# Side-chain replacements in a minibinder against Methanothrix FecC

A glutamate sits among hydrophobic side chains on a helix of the target, the iron(III) dicitrate transport system permease protein FecC from Methanothrix (the sequence may be just one domain). Target and binder are modeled together, so every structure and binding outcome here is computed rather than measured.

Target sequence: MVQIDPDVILQSEPSTKNYTEDELAQLRDEIMSRPELQSAKAVEDGRVFVMSGKITSGIRAIVGELYLAKWLHPQRFEDVDPDVVHRELIDKFYGLELEGAYAFPSSSFLDMEIE

Starting 63-residue binder: MSEFEKSLEEFFKKEGLEEKGLKIIKTPNGMIKFQFPLEFLLEYLDKVYERYKKEFLGEEVNQ

Predicted starting complex, target first:
Amino acid sequence: MVQIDPDVILQSEPSTKNYTEDELAQLRDEIMSRPELQSAKAVEDGRVFVMSGKITSGIRAIVGELYLAKWLHPQRFEDVDPDVVHRELIDKFYGLELEGAYAFPSSSFLDMEIE
Amino acid sequence: MSEFEKSLEEFFKKEGLEEKGLKIIKTPNGMIKFQFPLEFLLEYLDKVYERYKKEFLGEEVNQ
């Protein structure tokens, strides 16, 4: 049984693993389908999110916070794209191209909700 | 643990909101459940945006 009625559920995945977007989406779908969570506000409102541990601490923690901000209030952060911020941060500080997926829903997925 | 969780707890403490219903439960497998009044979350998110602008957009908020 759930000890609280959460407004938000965040699944943080190990920072030592690489993920695809489909893998993160499947993890979110698994949480959304748990019988014990069906009446939780977070599930009813769709506030269930997945992040790699690679963006929840250290220099990349701002990326994780921007994903959460975008997920919770997309209109206030409409000019922020956390996918782009992440890629720019990795390029700026390390000179590398970003590979893999680090959060779901991605910011581009949220922007595409408009038909 | 995640810096988001620490930042949110500190924000609620600093604003005197801990008795207003912030509850956080964390499981060993990395799931974090938050219960809080969502209207107070916006003030926290504004601080996140301000830090992003300062640190990554090169705006001189701190100077």

That glutamate is target Glu65, and both binder helices initially reach it. The binder's second strand pairs with the target's Asp7 to Ser12 strand. Each round is compared with the parent sequence, meaning the best design so far.

## Round 1: Glu3 to Arg, Phe4 to Trp

Binding under these first-helix replacements is predicted to be preserved, and the parent sequence stays. Arg3 keeps a hydrogen bond to the backbone of target Gly58 but loses the backbone bond to target Thr56. Trp4 retains the contacts with target Leu10, Glu65 and Leu68 and adds Met51 and Thr56, while binder Ser7 loses its bond to Glu65. Gains and losses may cancel.

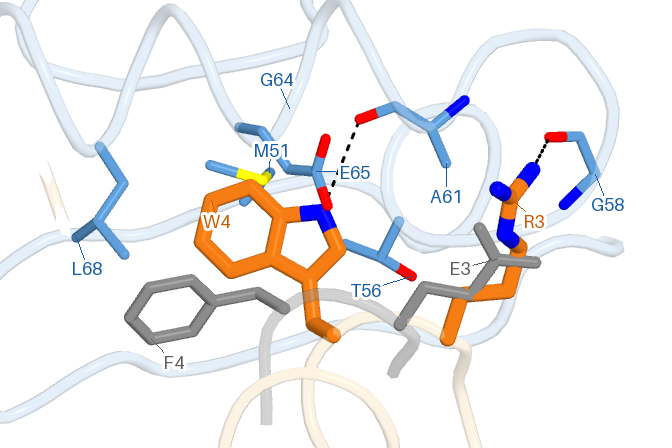
Phe4 to Trp and Glu3 to Arg near target Met51, Thr56, Gly58 and Glu65, with old side chains gray, new ones orange and target residues blue. In every panel, a dashed line is a polar contact in that particular model; the discussion ignores those that don't recur across predictions.

## Round 2: Phe34 to Met

The predicted call on this second-strand replacement is favorable, and it enters the parent sequence. Both residues pair with the backbone of target Asp7 and Val8 and rest against Val8. Contacts shift elsewhere, with binder Ile25 reaching target Val2, for example, so flexible methionine may let the binder settle differently.

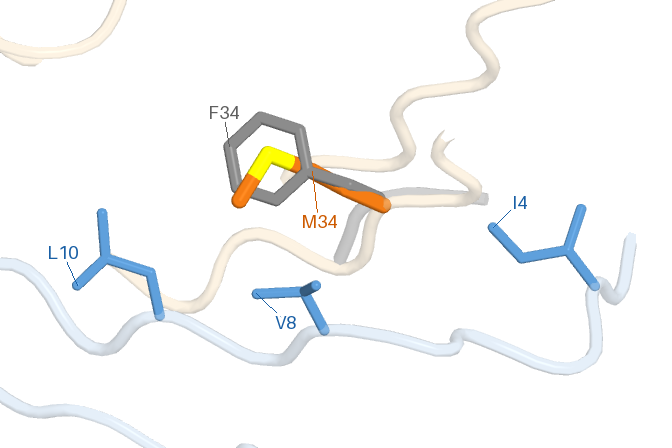
Phe34 to Met beside target Ile4, Val8 and Leu10.

## Round 3: Asp46 to Lys

Predicted binding after this second-helix replacement is essentially unchanged, and Asp46 stays. Its salt bridge with target Arg76 gives way to a glancing lysine contact. Since even charge reversal is tolerated, the bridge probably contributes little.

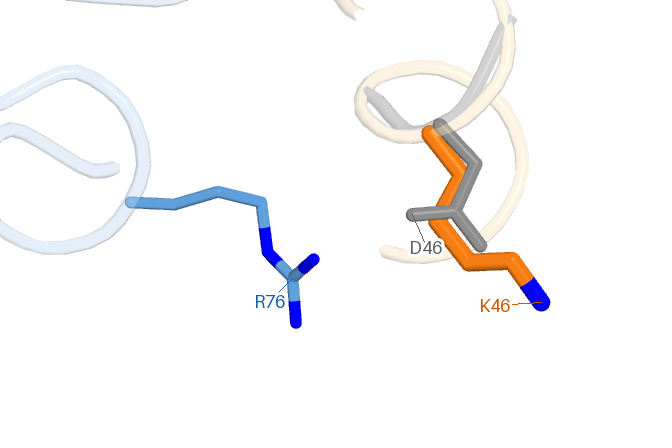
Asp46 to Lys beside target Arg76.

## Round 4: Glu3 to Gln, Asn29 to His

This pair has a neutral influence on predicted binding and is not kept. Glu3 only grazes the target around Thr56 in the current parent, and Gln3 finds no lasting contact. In the binder's loop, His29 preserves the hydrogen bond to target Gln11, which uses the binder's backbone and so needs no particular side chain.

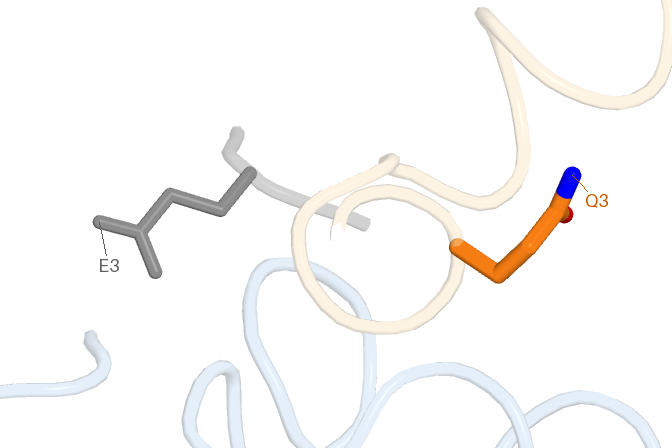
Glu3 to Gln, with the old binder laid onto the new pose and no target residue close enough to draw.

## Round 5: Phe4 to Arg

Binding under Phe4 to Arg is expected to hold, and the parent sequence stands. Phenylalanine lies against target Leu10, Met51 and Thr56, whereas arginine makes no stable contact. The contacts do not explain why this loss costs so little.

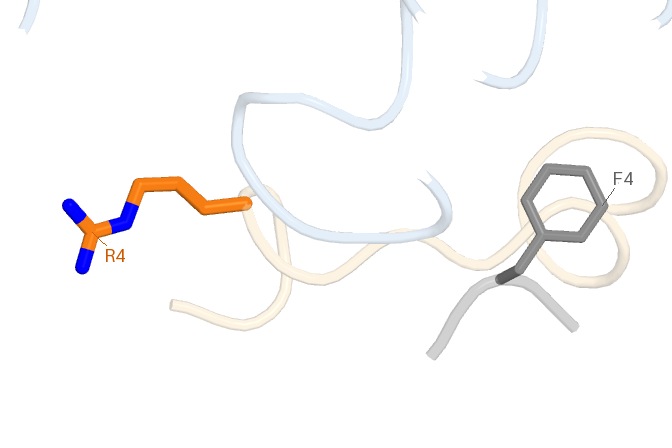
Phe4 to Arg, with the old binder overlaid on the new pose and no target residue near enough to show.

## Round 6: Phe36 to Met, Lys47 to Phe, Phe56 to Val

The computed verdict on this trio is favorable, and all three carry forward. Met36, just past the second strand, keeps the backbone bond to target Asp7 and the contact with Leu72 but leaves Val8. In the second helix, binder position 47 has no lasting target contact either way, while Val56 adds target Ile62 to the existing Val85 contact. The smaller side chain may fit that hydrophobic patch better, but no replacement can be credited alone.

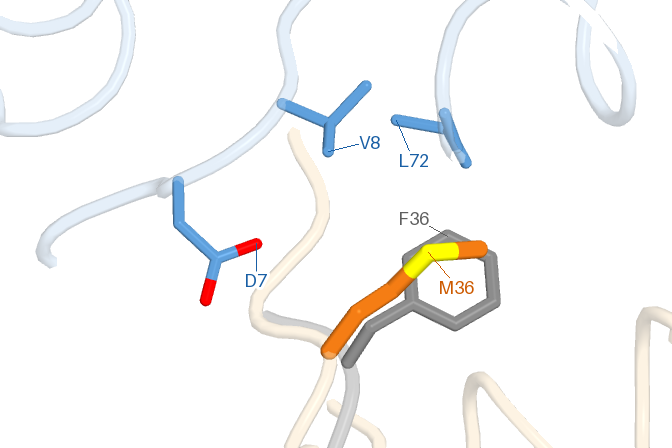
Phe36 to Met beside target Asp7, Val8 and Leu72.

## Round 7: Lys23 to Ala, Gln35 to His, Arg51 to Ser

Predicted binding after these replacements is sharply reduced, and they are dropped. In the parent, strand residues Lys23 and Gln35 lean on target Ile4, and Gln35 bonds to the backbone of target Asp5. Binder Arg51, in the second helix, touches target Ile62 and forms a salt bridge with Glu65. The variant cannot be placed reliably, so which loss matters is unknown.

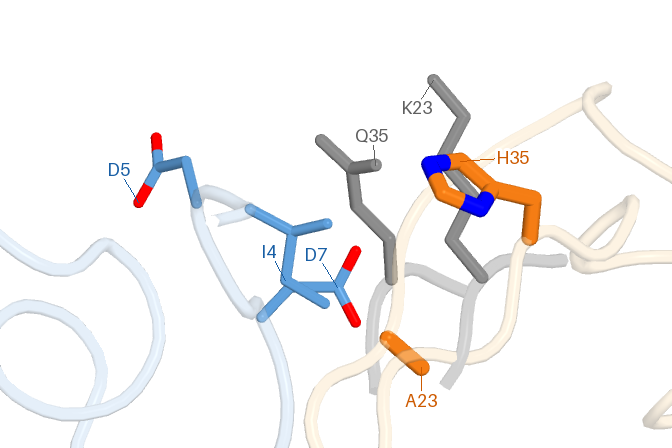
Gln35 to His and Lys23 to Ala near target Ile4, Asp5 and Asp7, with the variant laid onto the earlier design's pose.

## Round 8: Met34 to Gly

This replacement strongly disfavors binding in the model, so Met34 stays. Glycine loses the backbone pairing and the contact with target Val8, merely brushing Asp7. Farther along, binder Asn29 and Gly30 lose their bonds to target Gln11 and Ser12. Removing the side chain and freeing the backbone probably loosens the whole strand.

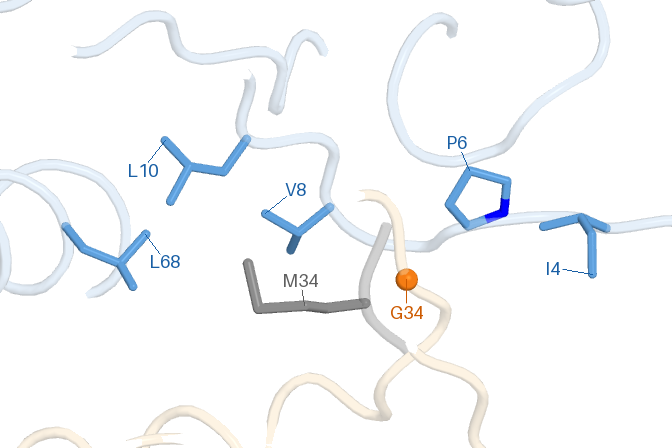
Met34 to Gly near target Ile4, Pro6, Val8, Leu10 and Leu68.

## Round 9: Glu3 to Gln, Met34 to Ile, Tyr52 to Trp

Binding under this set is predicted to be preserved, leaving the parent sequence in place. Gln3 trades a backbone bond with target Thr56 for a bond to Gly58. Ile34, a good strand former, keeps the pairing and the contact with target Val8. In the second helix, Trp52 extends from target Leu66 and Val80 to Ile62 and Val85, with no net gain for the set.

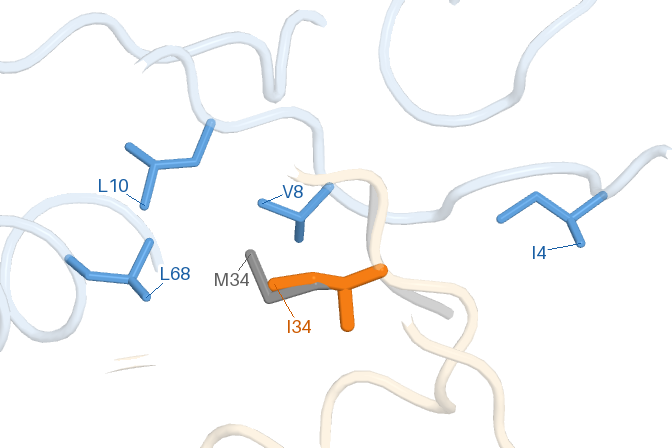
Met34 to Ile beside target Ile4, Val8, Leu10 and Leu68.

## Round 10: Met36 to Lys, Val61 to Glu

The predicted call on this pair is unfavorable, and neither is kept. Lys36 retains the backbone bond to target Asp7, but both it and binder Leu41 lose touch with target Leu72. Binder position 61 has no stable target contact before or after. Charge beside a hydrophobic patch is a plausible cause, though Glu61 could act indirectly.

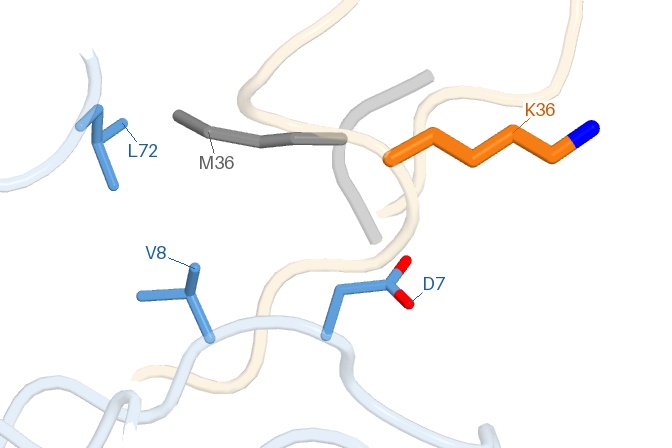
Met36 to Lys near target Asp7, Val8 and Leu72.

## Round 11: Phe4 to Trp, Leu45 to Tyr

Modeled binding after these replacements is reduced, so the parent sequence remains. Trp4 gains target Met51 and loses Gly64. In the second helix, Tyr45 keeps target Ala69 and Phe77 but exchanges His73 and Arg76 for Leu68. Trp4 is tolerated in round 1, which hints at tyrosine's bulk, although the background differs.

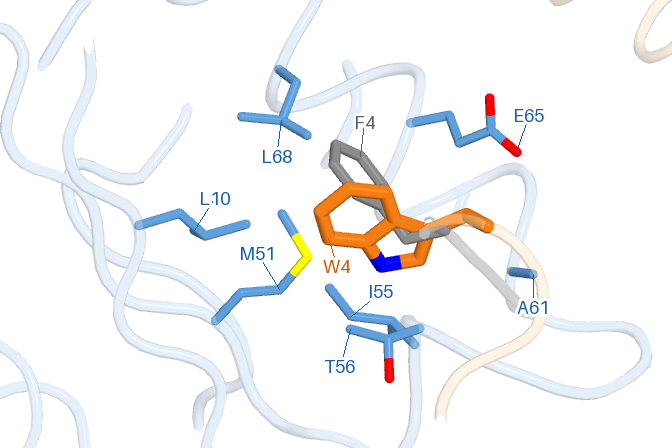
Phe4 to Trp among target Leu10, Met51, Thr56, Glu65 and Leu68.

## Round 12: Met34 to Phe

This reversion has a neutral influence on predicted binding, and Met34 stays. The strand pairing and the contact with target Val8 persist. Methionine's earlier advantage therefore seems to depend on the surrounding sequence.

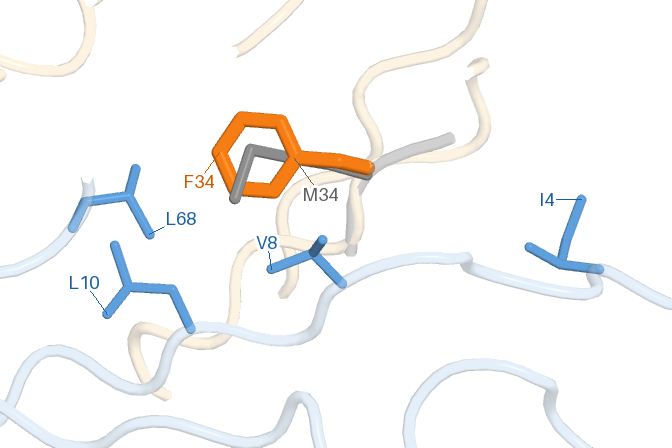
Met34 to Phe beside target Ile4, Val8, Leu10 and Leu68.

## Round 13: Glu3 to Tyr, Lys23 to Asn, Val56 to Leu

Binding under this trio is predicted to be impaired, and it is discarded. Tyr3 lies against target Thr56, Ala61 and Glu65, giving up the backbone bond to Thr56 and the Ser57 contact. Asn23 still touches target Ile4, while Leu56 keeps target Ile62 but loses Val85. Extra bulk at either end could be responsible, but the effects cannot be separated.

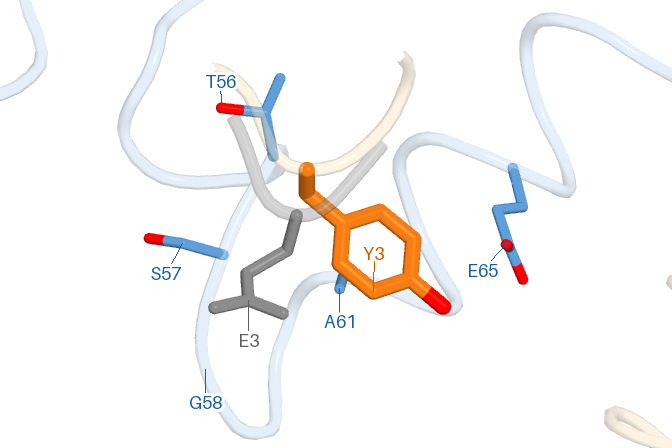
Glu3 to Tyr near target Thr56, Ser57, Gly58, Ala61 and Glu65.

## Round 14: Asp46 to Ser

The computed call on Asp46 to Ser is neutral, and the parent sequence is retained. Serine only skims target Arg76 and Phe77, so the salt bridge again looks dispensable.

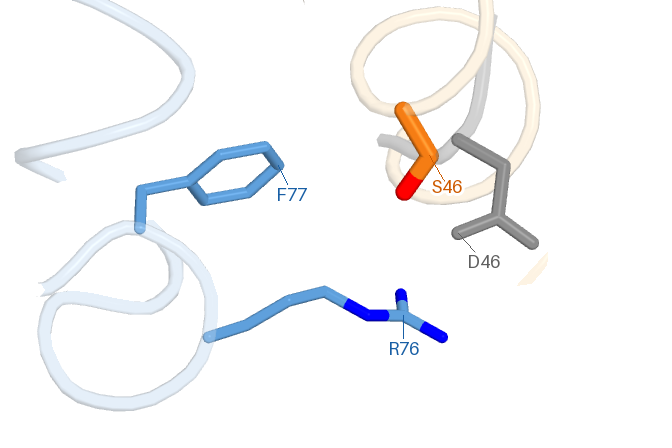
Asp46 to Ser near target Arg76 and Phe77.

## Round 15: Met31 to Val

Predicted binding after this second-strand replacement falls steeply, so Met31 stays. Methionine nestles against target Ile9 and Ile31, whereas valine just grazes target Ile9, Leu10 and Gln11. Valine suits strands and is hydrophobic, so the likely problem is reach.

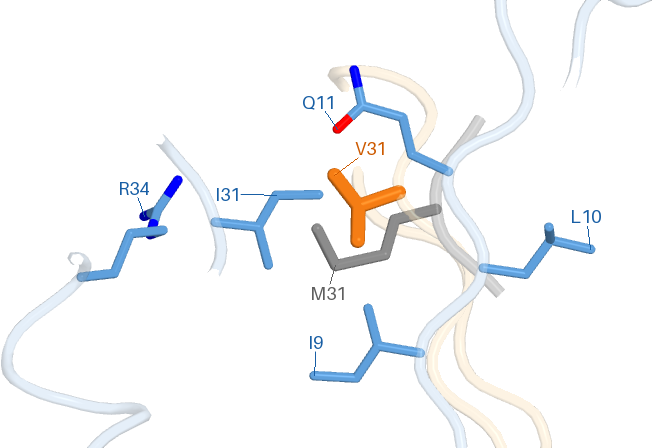
Met31 to Val near target Ile9, Leu10, Gln11, Ile31 and Arg34.

## Round 16: Leu41 to Arg

This second-helix replacement favors binding in the model and joins the parent sequence. Arg41 keeps the contact with target Leu72 and adds target Arg47, despite their like charges. Arginine's long stem can stand in for leucine, and binder Leu42 and Tyr44 gain target His73 and Ala69, respectively. That added packing may outweigh the repulsion.

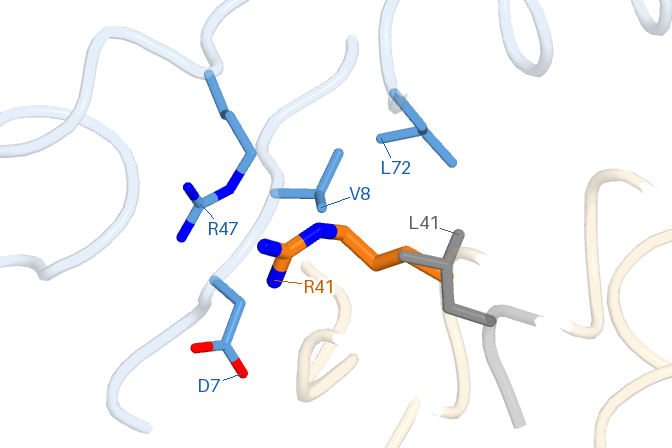
Leu41 to Arg near target Asp7, Val8, Arg47 and Leu72.

## Round 17: Tyr49 to Leu

Binding under this second-helix replacement is expected to be impaired, and Tyr49 stays. Tyrosine spans target Phe77 and Val80, while leucine reaches only Phe77. A new salt bridge from binder Arg41 to target Asp7 apparently does not compensate.

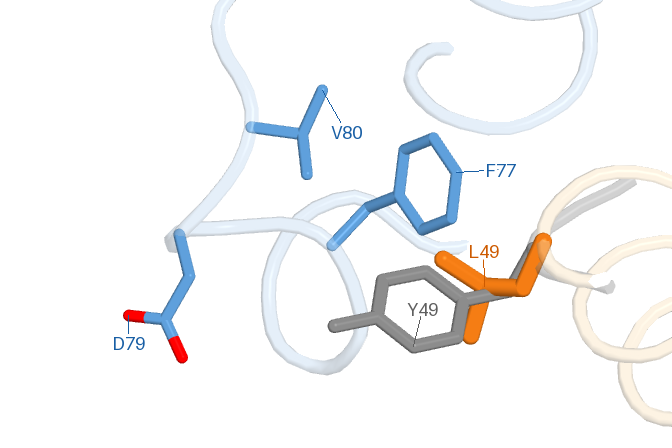
Tyr49 to Leu near target Phe77, Asp79 and Val80.

## Round 18: Leu42 to Glu, Leu45 to Ala

The predicted verdict on this second-helix pair is favorable, and both carry forward. Glu42 keeps the contact with target His73, and Ala45 keeps His73 and Arg76 while releasing Ala69 and Phe77. Binder Val48 now reaches target Phe77, and Tyr49 gains target Arg76 and Asp79. Alanine may let the helix sit closer, and glutamate may suit the basic surroundings, but neither is tested alone.

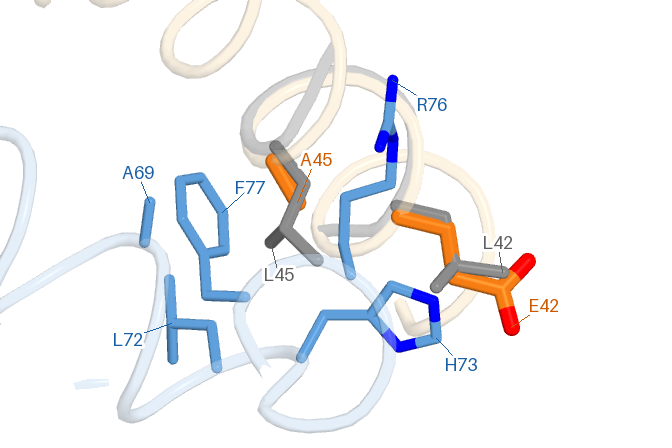
Leu45 to Ala and Leu42 to Glu near target Ala69, Leu72, His73, Arg76 and Phe77.

## Round 19: Tyr44 to Lys

Modeled binding after this second-helix replacement is greatly reduced, and Tyr44 stays. Lysine forms a salt bridge with target Glu65 but abandons the ring's contacts with Leu68 and Ala69. Binder Arg41 and Ala45 also lose target Arg47 and Arg76, respectively. Hydrophobic cover seems worth more here than an ion pair.

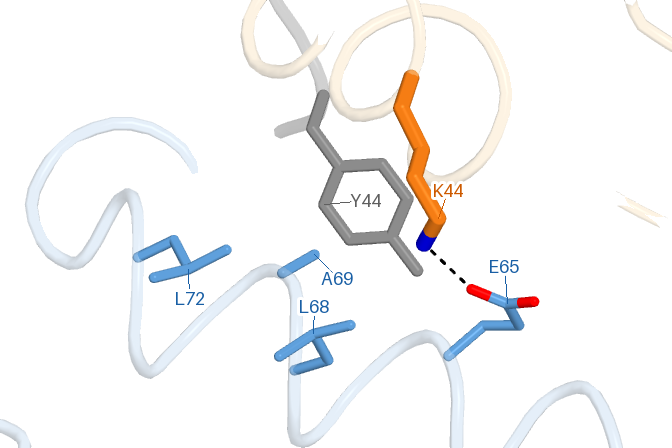
Tyr44 to Lys near target Glu65, Leu68, Ala69 and Leu72.

## What this target wants

The best design comes from round 18 and carries Met34, Met36, Arg41, Glu42, Ala45, Phe47 and Val56. Its interface is modeled with confidence, and it is predicted to bind far better than the start.

Final binder: MSEFEKSLEEFFKKEGLEEKGLKIIKTPNGMIKMQMPLEFREEYADFVYERYKKEVLGEEVNQ

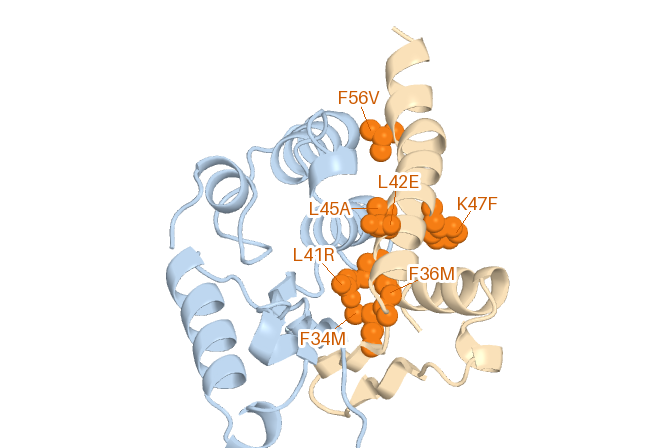
The final complex, with the target pale blue, the binder pale orange and side chains that differ from the start as orange spheres.

The predictions favor an intact binder strand along target Asp7 to Ser12. Binder position 31 needs a long hydrophobic side chain to reach target Ile9 and Ile31, while position 34 accepts Met or Phe, and probably Ile.

On the second helix, they favor aromatic Tyr44 against target Leu68 and Ala69, Tyr49 against target Phe77, and Arg41 beside target Leu72. Glu42 with Ala45, and Met36 with Phe47 and Val56, are supported only as groups. Binder positions 4 and 46 appear tolerant.

The models argue against glycine at binder position 34, valine at 31, leucine at 49 and trading the Tyr44 ring for a salt bridge. Lys36, Tyr45 and replacing Lys23, Gln35 and Arg51 together also call for caution, although that evidence comes from combined replacements.